Side-chain choices for a nanobody against an I42 family protease inhibitor

Target, a protease inhibitor I42 family protein (possibly one domain of it) from an Ignavibacteriota bacterium: MDDQKLIITNDSDGKTFMINQNNYFIVRLVENPTTGFQWELERIHDNILSLEQETFIQPVDEGMGASGFKEYLFYAKSPGKQYIKFKNWRAWEGEESAIDNFHIIIEVIK

Starting nanobody: QVQLVESGGGLVQAEGSLRLSCLVSGDYGGLGLLGWYRQAPGKQREFVARISGSGDTNYADSVRGRFTISKDNSKKTLYLQMGSLQPEDTAVYYCRLLGLTDYWGQGTQVTVSS

Folding the sequences together gives this model.
Amino acid sequence: MDDQKLIITNDSDGKTFMINQNNYFIVRLVENPTTGFQWELERIHDNILSLEQETFIQPVDEGMGASGFKEYLFYAKSPGKQYIKFKNWRAWEGEESAIDNFHIIIEVIK
Amino acid sequence: QVQLVESGGGLVQAEGSLRLSCLVSGDYGGLGLLGWYRQAPGKQREFVARISGSGDTNYADSVRGRFTISKDNSKKTLYLQMGSLQPEDTAVYYCRLLGLTDYWGQGTQVTVSS
Repeated sequence: MDDQKLIITNDSDGKTFMINQNNYFIVRLVENPTTGFQWELERIHDNILSLEQETFIQPVDEGMGASGFKEYLFYAKSPGKQYIKFKNWRAWEGEESAIDNFHIIIEVIK
Repeated sequence: QVQLVESGGGLVQAEGSLRLSCLVSGDYGGLGLLGWYRQAPGKQREFVARISGSGDTNYADSVRGRFTISKDNSKKTLYLQMGSLQPEDTAVYYCRLLGLTDYWGQGTQVTVSS
């Protein structure tokens, strides 16, 4: 029904979003992979949302070493409330390396 | 770069059937969320059906029970099986890869005569 994308960005940390069942949304987070720090989505329950795509996009106008965006495409499968959590870390260095966290709450409605 | 090419459209009599195909080619992170949309003359483009990467499907109310969306990941092809076609299903049908970058096909004409 609706062709418009909901894009959720870093400035929405801690916010709640209502999404109709069978729609989709994007989480877009700033990332500079040259530092070794990368966003990671913590485990979600796939009965409410599914992660459909994950990619990194470098803006064309930015020079070498510039930040880009890590993007996650989510599909809303079933009504319910889902807490989605991300951390920005160097996985080989463990949890203590996390430099940032991001979380949102998604409420899927009919 | 991703390209979507629809095929299978044509002229069919009411109550007839057609199967649309959409070949997805190019370099992307696998088949994601795929859909069919349609635009009848003088109307806005409307949602028809959608299939997720895991195979969850959704349909517009106007086609539920008559149309079936499916995909073949090995052939990188999206399908729409359309049954019990009526004149109001006449439209240009577009496939769409819904994702971080949206991709649309050129469309294929479906015409249902009474």

The site lay mostly on the target's strands. Tyr24, Ile26, Leu73 and Tyr75 offered aromatic and aliphatic surface, accompanied by polar Asn22, Glu52, Gln53 and Glu71, while loops supplied charged Asp3, Lys5 and Lys77. All three nanobody CDRs took part.

Every structure and binding effect described here was predicted by computation, not measured. Numbering is sequential along each chain and follows no antibody scheme. All substitutions were made in the binder, each time on the best design so far, called the template.

1. R50G removed a CDR2 side chain that hydrogen-bonded to the backbone of target Asn22. Grafting it onto the template loosened the predicted grip. No reliable pose emerged; glycine presumably left that bond unmade and the space unfilled.

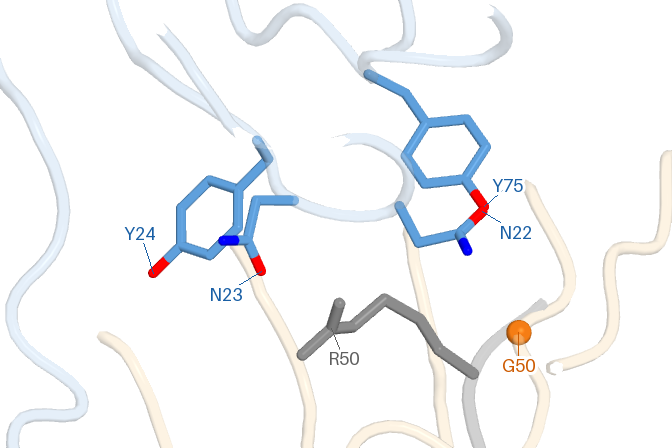
R50G near target Asn22, Tyr24 and Tyr75, with the old side chain gray, the new one orange and target residues blue. In every panel, a dashed line is a polar contact in that particular model; some don't hold up in repeat predictions, and the text doesn't count them.

2. R50H replaced the same partner of target Asn22 with a ring. The mutation left predicted affinity about the same and was not kept. His50 lay against target Asn22 and hydrogen-bonded to Tyr75. The pose shifted, and gains elsewhere may have offset losses such as binder Asp102's salt bridge to target Lys5.

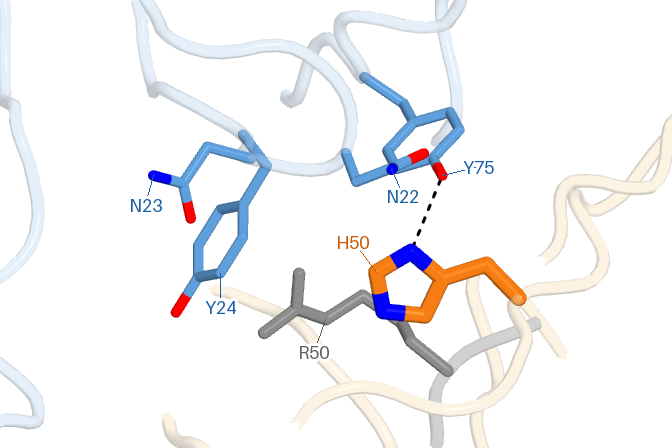
R50H beside target Asn22, Tyr24 and Tyr75.

3. S52K, L98F and L100D changed residues resting on target Tyr75, Tyr24 and the patch around Ile26 and Glu71, respectively. For predicted binding, the set was detrimental. No dependable pose was found. Target Glu71 may have repelled Asp100, although that substitution was not isolated.

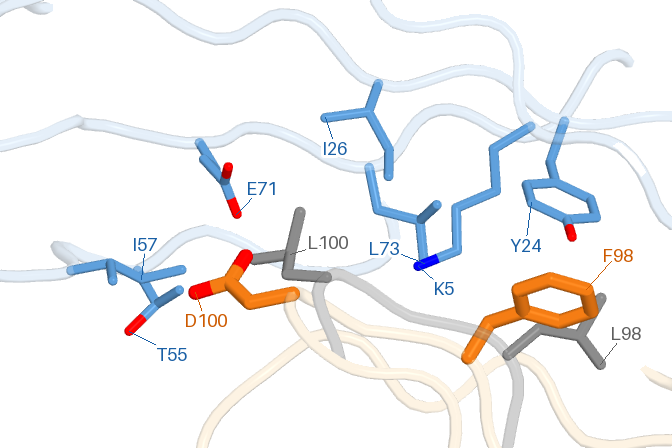
L100D and L98F, overlaid on the template's pose, near target Tyr24, Ile26 and Glu71.

4. S52G and D56E altered two contacts with target Tyr75, the latter also bridging to Lys77, while G99P and D102P altered two partners of target Lys5. Predicted binding went down, with no convincing pose. Proline restricts the backbone and cannot form a salt bridge, so CDR3 may have suffered twice.

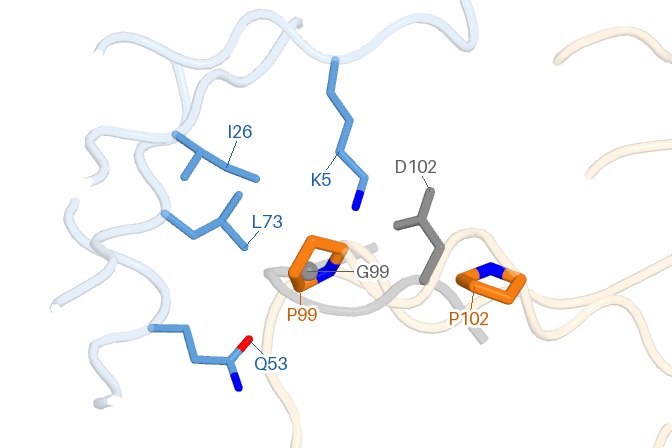
G99P and D102P, overlaid on the template's pose, near target Lys5 and Gln53.

5. G53S and N58L changed residues touching target Glu52 and Asn22; G99A and L100Y changed two whose backbones bonded to target Lys5. Adding these to the template weakened its modelled grip. The pose was uncertain, though crowding at the CDR3 tip was one possible cause.

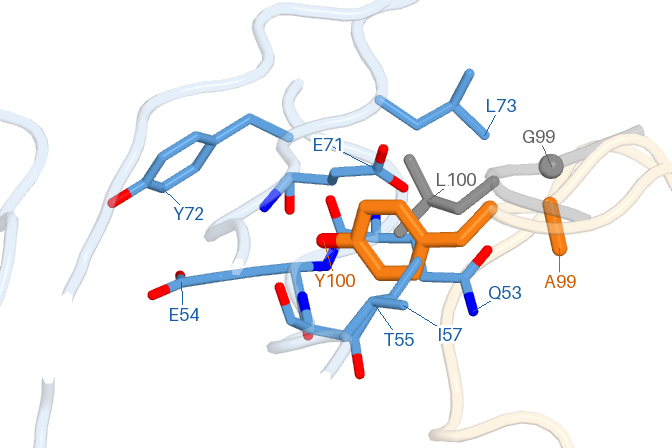
L100Y and G99A, overlaid on the template's pose, near target Gln53, Thr55 and Glu71.

6. S54T, N58H, L98Y and L100N replaced residues that grazed target Glu52 and lay against Asn22, Tyr24 and the Ile26 patch, respectively. The mutations compromised predicted affinity. Without a trustworthy pose, the contacts offered no explanation.

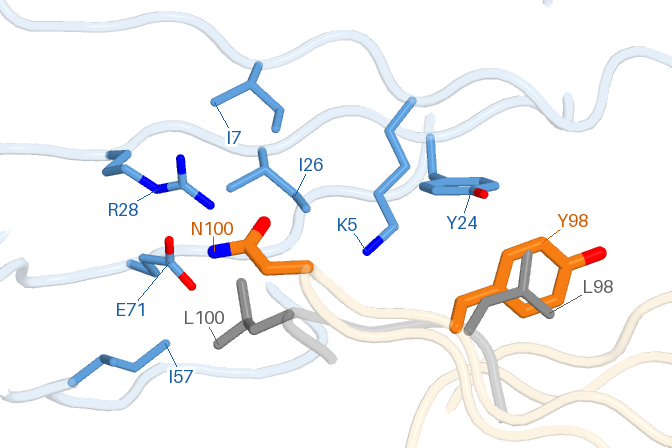
L100N and L98Y, overlaid on the template's pose, near target Lys5, Tyr24 and Ile26.

7. L33I and L98I reshaped two leucines on target Tyr24, the first also touching Leu73 and Tyr75, while R50H and G53R changed partners of target Asn22 and Glu52. For predicted binding, the combination was beneficial, and it became the template. Ile33 additionally reached target Glu52, where Arg53 kept its backbone bond and added packing. His50 bonded to target Tyr75 and the Asn22 backbone and touched both tyrosines, while Ile98 stayed on Tyr24. A closer fit around the tyrosines probably helped, although R50H alone had been neutral.

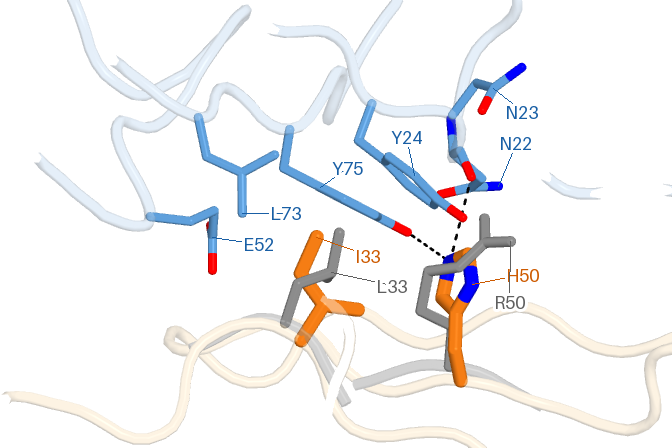
L33I and R50H among target Asn22, Tyr24, Glu52 and Tyr75.

8. I33W enlarged the CDR1 residue nestled among target Tyr24, Glu52, Leu73 and Tyr75. Predicted binding fell sharply, and no credible pose remained. The indole was probably too large for a space that accepted leucine and isoleucine.

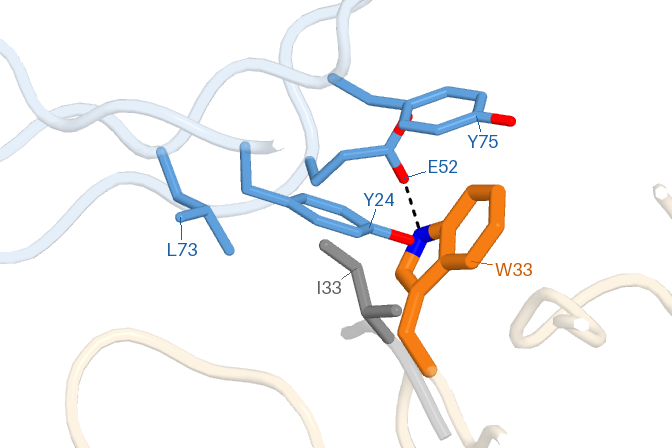
I33W facing target Tyr24, Glu52, Leu73 and Tyr75.

9. Y28Q changed a CDR1 residue with no lasting target contact. Grafting it onto the template left the predicted grip essentially unchanged, and it was not retained. Gln28 found no regular partner either, suggesting a position outside the working interface.

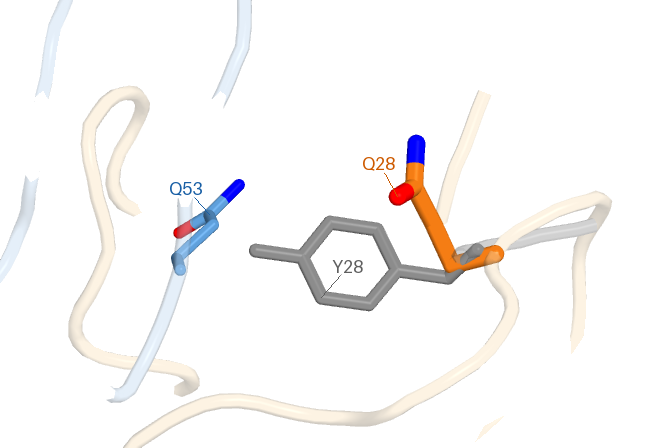
Y28Q shown with target Gln53.

10. G32A, N58G and D102F replaced residues that brushed target Glu52, leaned on Asn22 and paired with Lys5, respectively. The mutations severely compromised predicted affinity and left the pose unresolved. Phenylalanine probably suited the charged target loop poorly, but either other substitution could have contributed.

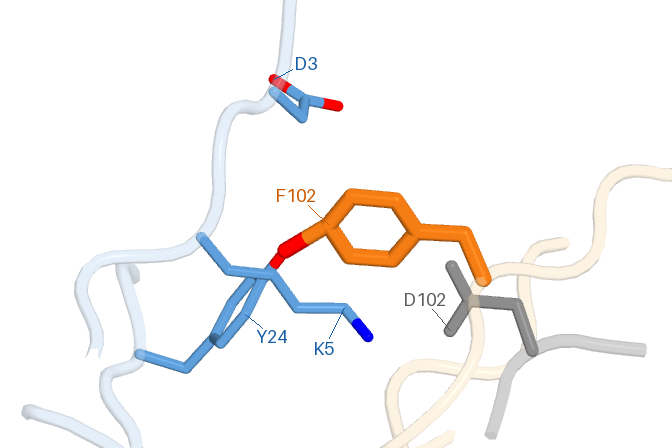
D102F near target Asp3, Lys5 and Tyr24.

11. I33M changed the contact with the target's tyrosines, while G99Y and D102N changed both partners of target Lys5. For computed binding, the set was strongly detrimental. No reliable complex emerged; bulk at 99 and lost charge at 102 were plausible causes.

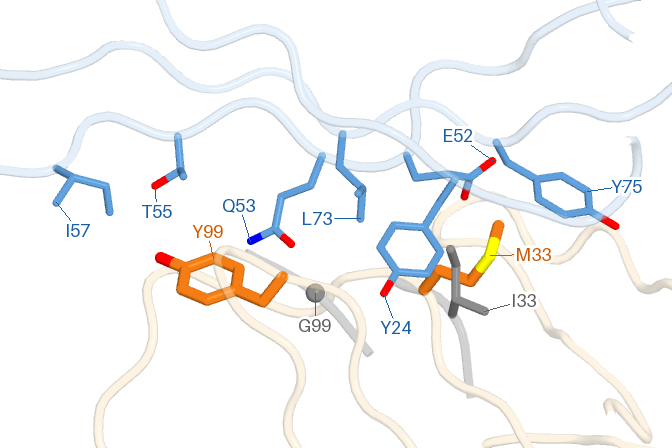
I33M and G99Y near target Tyr24, Gln53 and Leu73.

12. S52H and D56Y enlarged two residues on target Tyr75, and R96N removed the arginine paired with target Asp3. Predicted binding dropped steeply, without a settled pose. Two new rings may have crowded Tyr75, and asparagine could not replace the salt bridge.

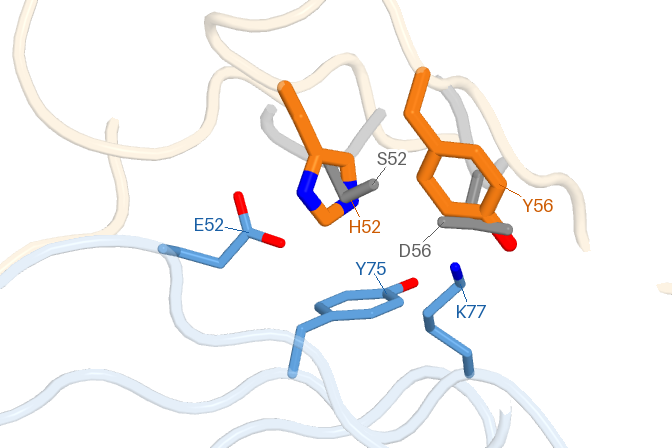
S52H and D56Y beside target Glu52, Tyr75 and Lys77.

13. I33L and I98S changed two contacts with target Tyr24, and G99N replaced the glycine bonded to target Lys5. Placing them on the template greatly loosened its predicted grip. No firm pose resulted. Because Leu33 had served in the starting design, the CDR3 substitutions seemed likelier causes.

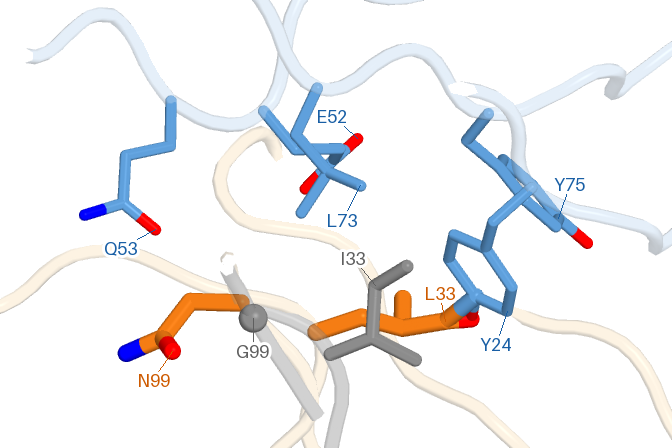
I33L and G99N near target Tyr24, Gln53 and Leu73.

14. Y28R, N58L and G99N changed a residue without steady contacts, one on target Asn22 and one bonded to target Lys5. The mutations reduced predicted affinity. Leu58 still touched Asn22, but Asn99 lay against target Gln53 and lost the Lys5 bond, which may have contributed.

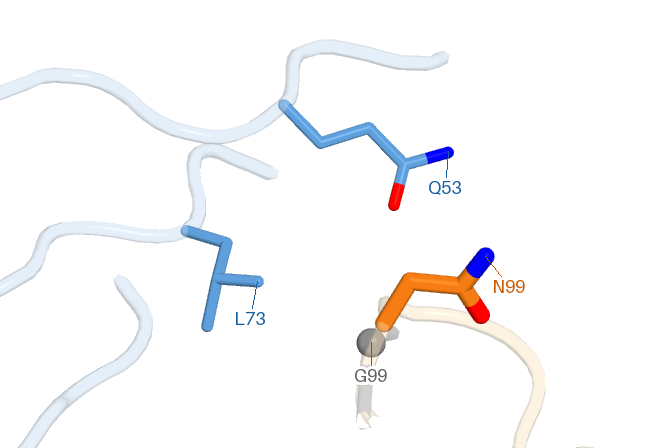
G99N beside target Gln53 and Leu73.

15. L100S shortened a leucine spread across target Ile26, Gln53, Thr55, Glu71 and Leu73. For predicted binding, it was beneficial, and this variant became the template. Ser100 hydrogen-bonded to target Glu71, made a backbone bond with Gln53 and touched Ile57. A small hydroxyl apparently suited this partly polar patch better than a hydrocarbon, which offered the carboxylate no partner.

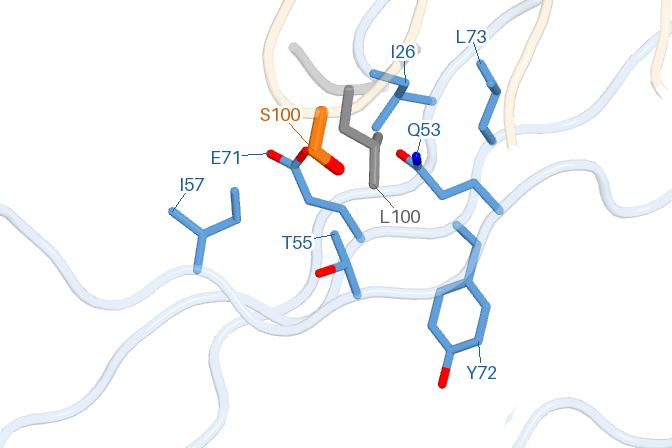
L100S among target Gln53, Ile57 and Glu71.

16. T57R changed a residue skimming target Asn22 and Tyr75, while G99W and S100N changed the partners of target Lys5 and Glu71. Modelled binding went down markedly. Arg57 had no lasting contact, and Trp99 kept the Lys5 bond while adding target Gln53 and Thr55. Asn100 lost both of serine's hydrogen bonds, perhaps outweighing those additions.

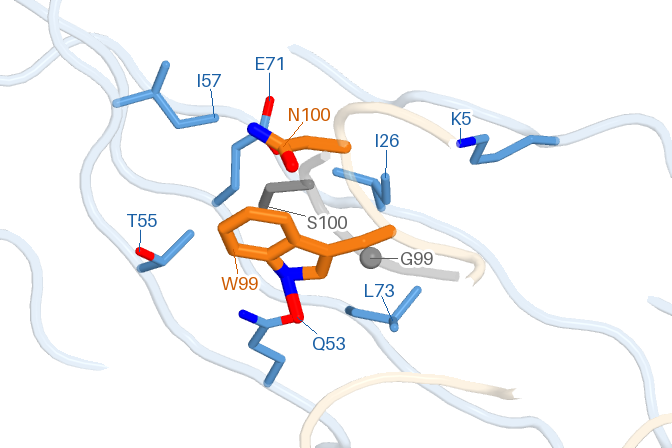
S100N and G99W near target Lys5, Gln53 and Glu71.

17. N58T replaced an asparagine that lay on target Asn22 and bonded to its backbone. Grafting it onto the template loosened the predicted grip greatly. Thr58 bonded to target Asn22 and Tyr75, but binder His50 lost its bonds to both and its packing on Tyr75. Threonine seemingly gained its contacts at a more valuable neighbor's expense.

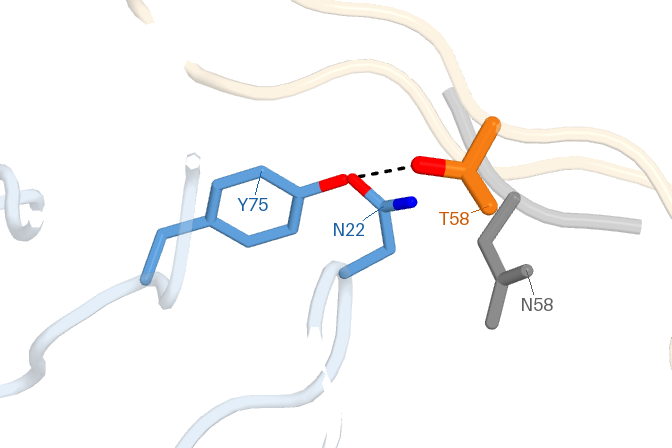
N58T beside target Asn22 and Tyr75.

18. D56E altered a contact with target Tyr75 and Lys77, R96T and I98L two with Tyr24, and S100N the link to Gln53 and Glu71. The mutations badly compromised predicted affinity, leaving no dependable pose. As in variant 16, losing Ser100 was a plausible but unproven cause.

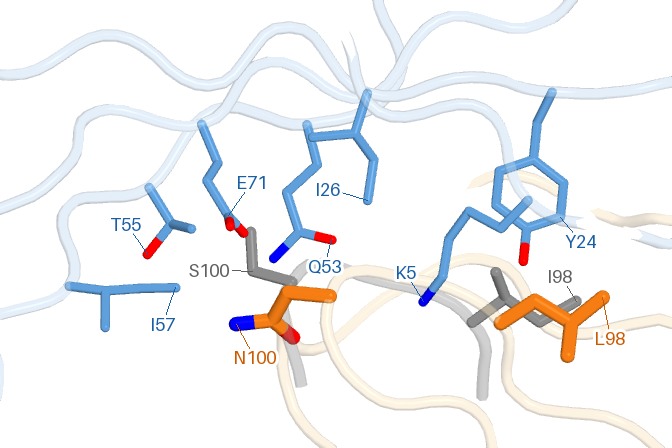
S100N and I98L near target Tyr24, Gln53 and Glu71.

19. L31G changed a residue grazing target Glu52 and Gln53, T57D one grazing Asn22 and Tyr75, and N58F the asparagine bonded to Asn22. For predicted binding, the set was beneficial and was kept. Phe58 rested on target Asn22 without the hydrogen bond, binder His50 kept its bonds, and Gly31 and Asp57 stayed peripheral. Binder Arg96 also no longer sat close to the like-charged target Lys5. Ring packing or reduced repulsion may have helped, but no substitution was isolated.

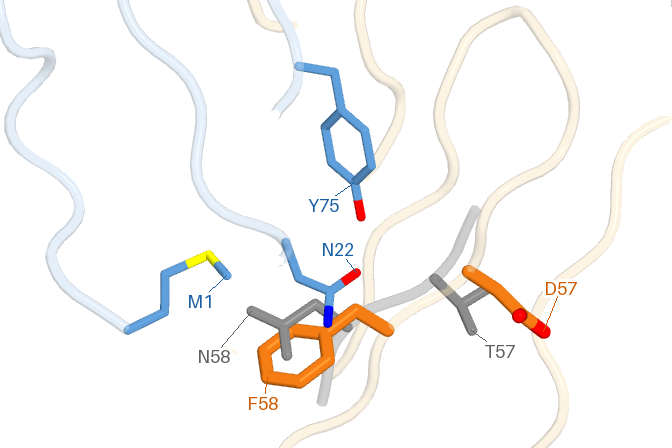
N58F and T57D near target Met1, Asn22 and Tyr75.

Variant 19 was the best overall, with a confidently modelled interface and far better predicted binding than the start. It carried L31G, L33I, R50H, G53R, T57D, N58F, L98I and L100S.

Final nanobody: QVQLVESGGGLVQAEGSLRLSCLVSGDYGGGGILGWYRQAPGKQREFVAHISRSGDDFYADSVRGRFTISKDNSKKTLYLQMGSLQPEDTAVYYCRLIGSTDYWGQGTQVTVSS

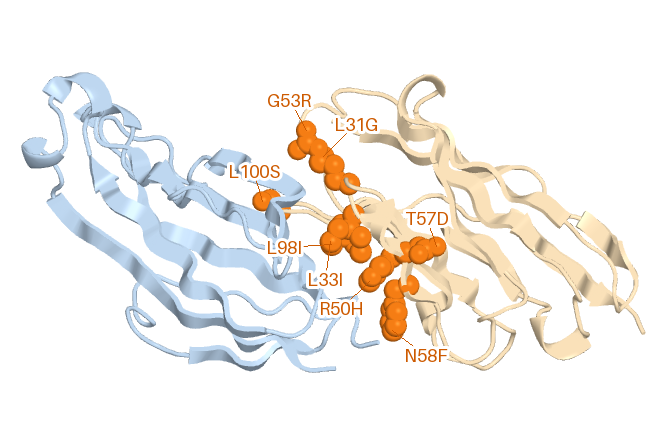
The whole final complex, with the target pale blue, the binder pale orange and side chains that differ from the start as orange spheres.

The predictions favored a binder that fitted closely around target Tyr24 and Tyr75. That meant medium aliphatic side chains at binder positions 33 and 98, a small Ser52, and a histidine at 50 bonding to target Tyr75 and the Asn22 backbone. At 58, asparagine or phenylalanine could touch Asn22 without disturbing that histidine. Around this core, they favored a small hydroxyl at 100 for target Glu71. The best design also had Arg53 bonding through backbone to target Glu52, retained Gly99, and paired binder Asp56, Arg96 and Asp102 with target Lys77, Asp3 and Lys5, respectively.

The clearest things to avoid, each tested alone, were tryptophan at 33, glycine at 50 and threonine at 58. The predictions also disfavored replacing Gly99, Ser100 or the three salt-bridging residues, although that evidence came only from combined substitutions.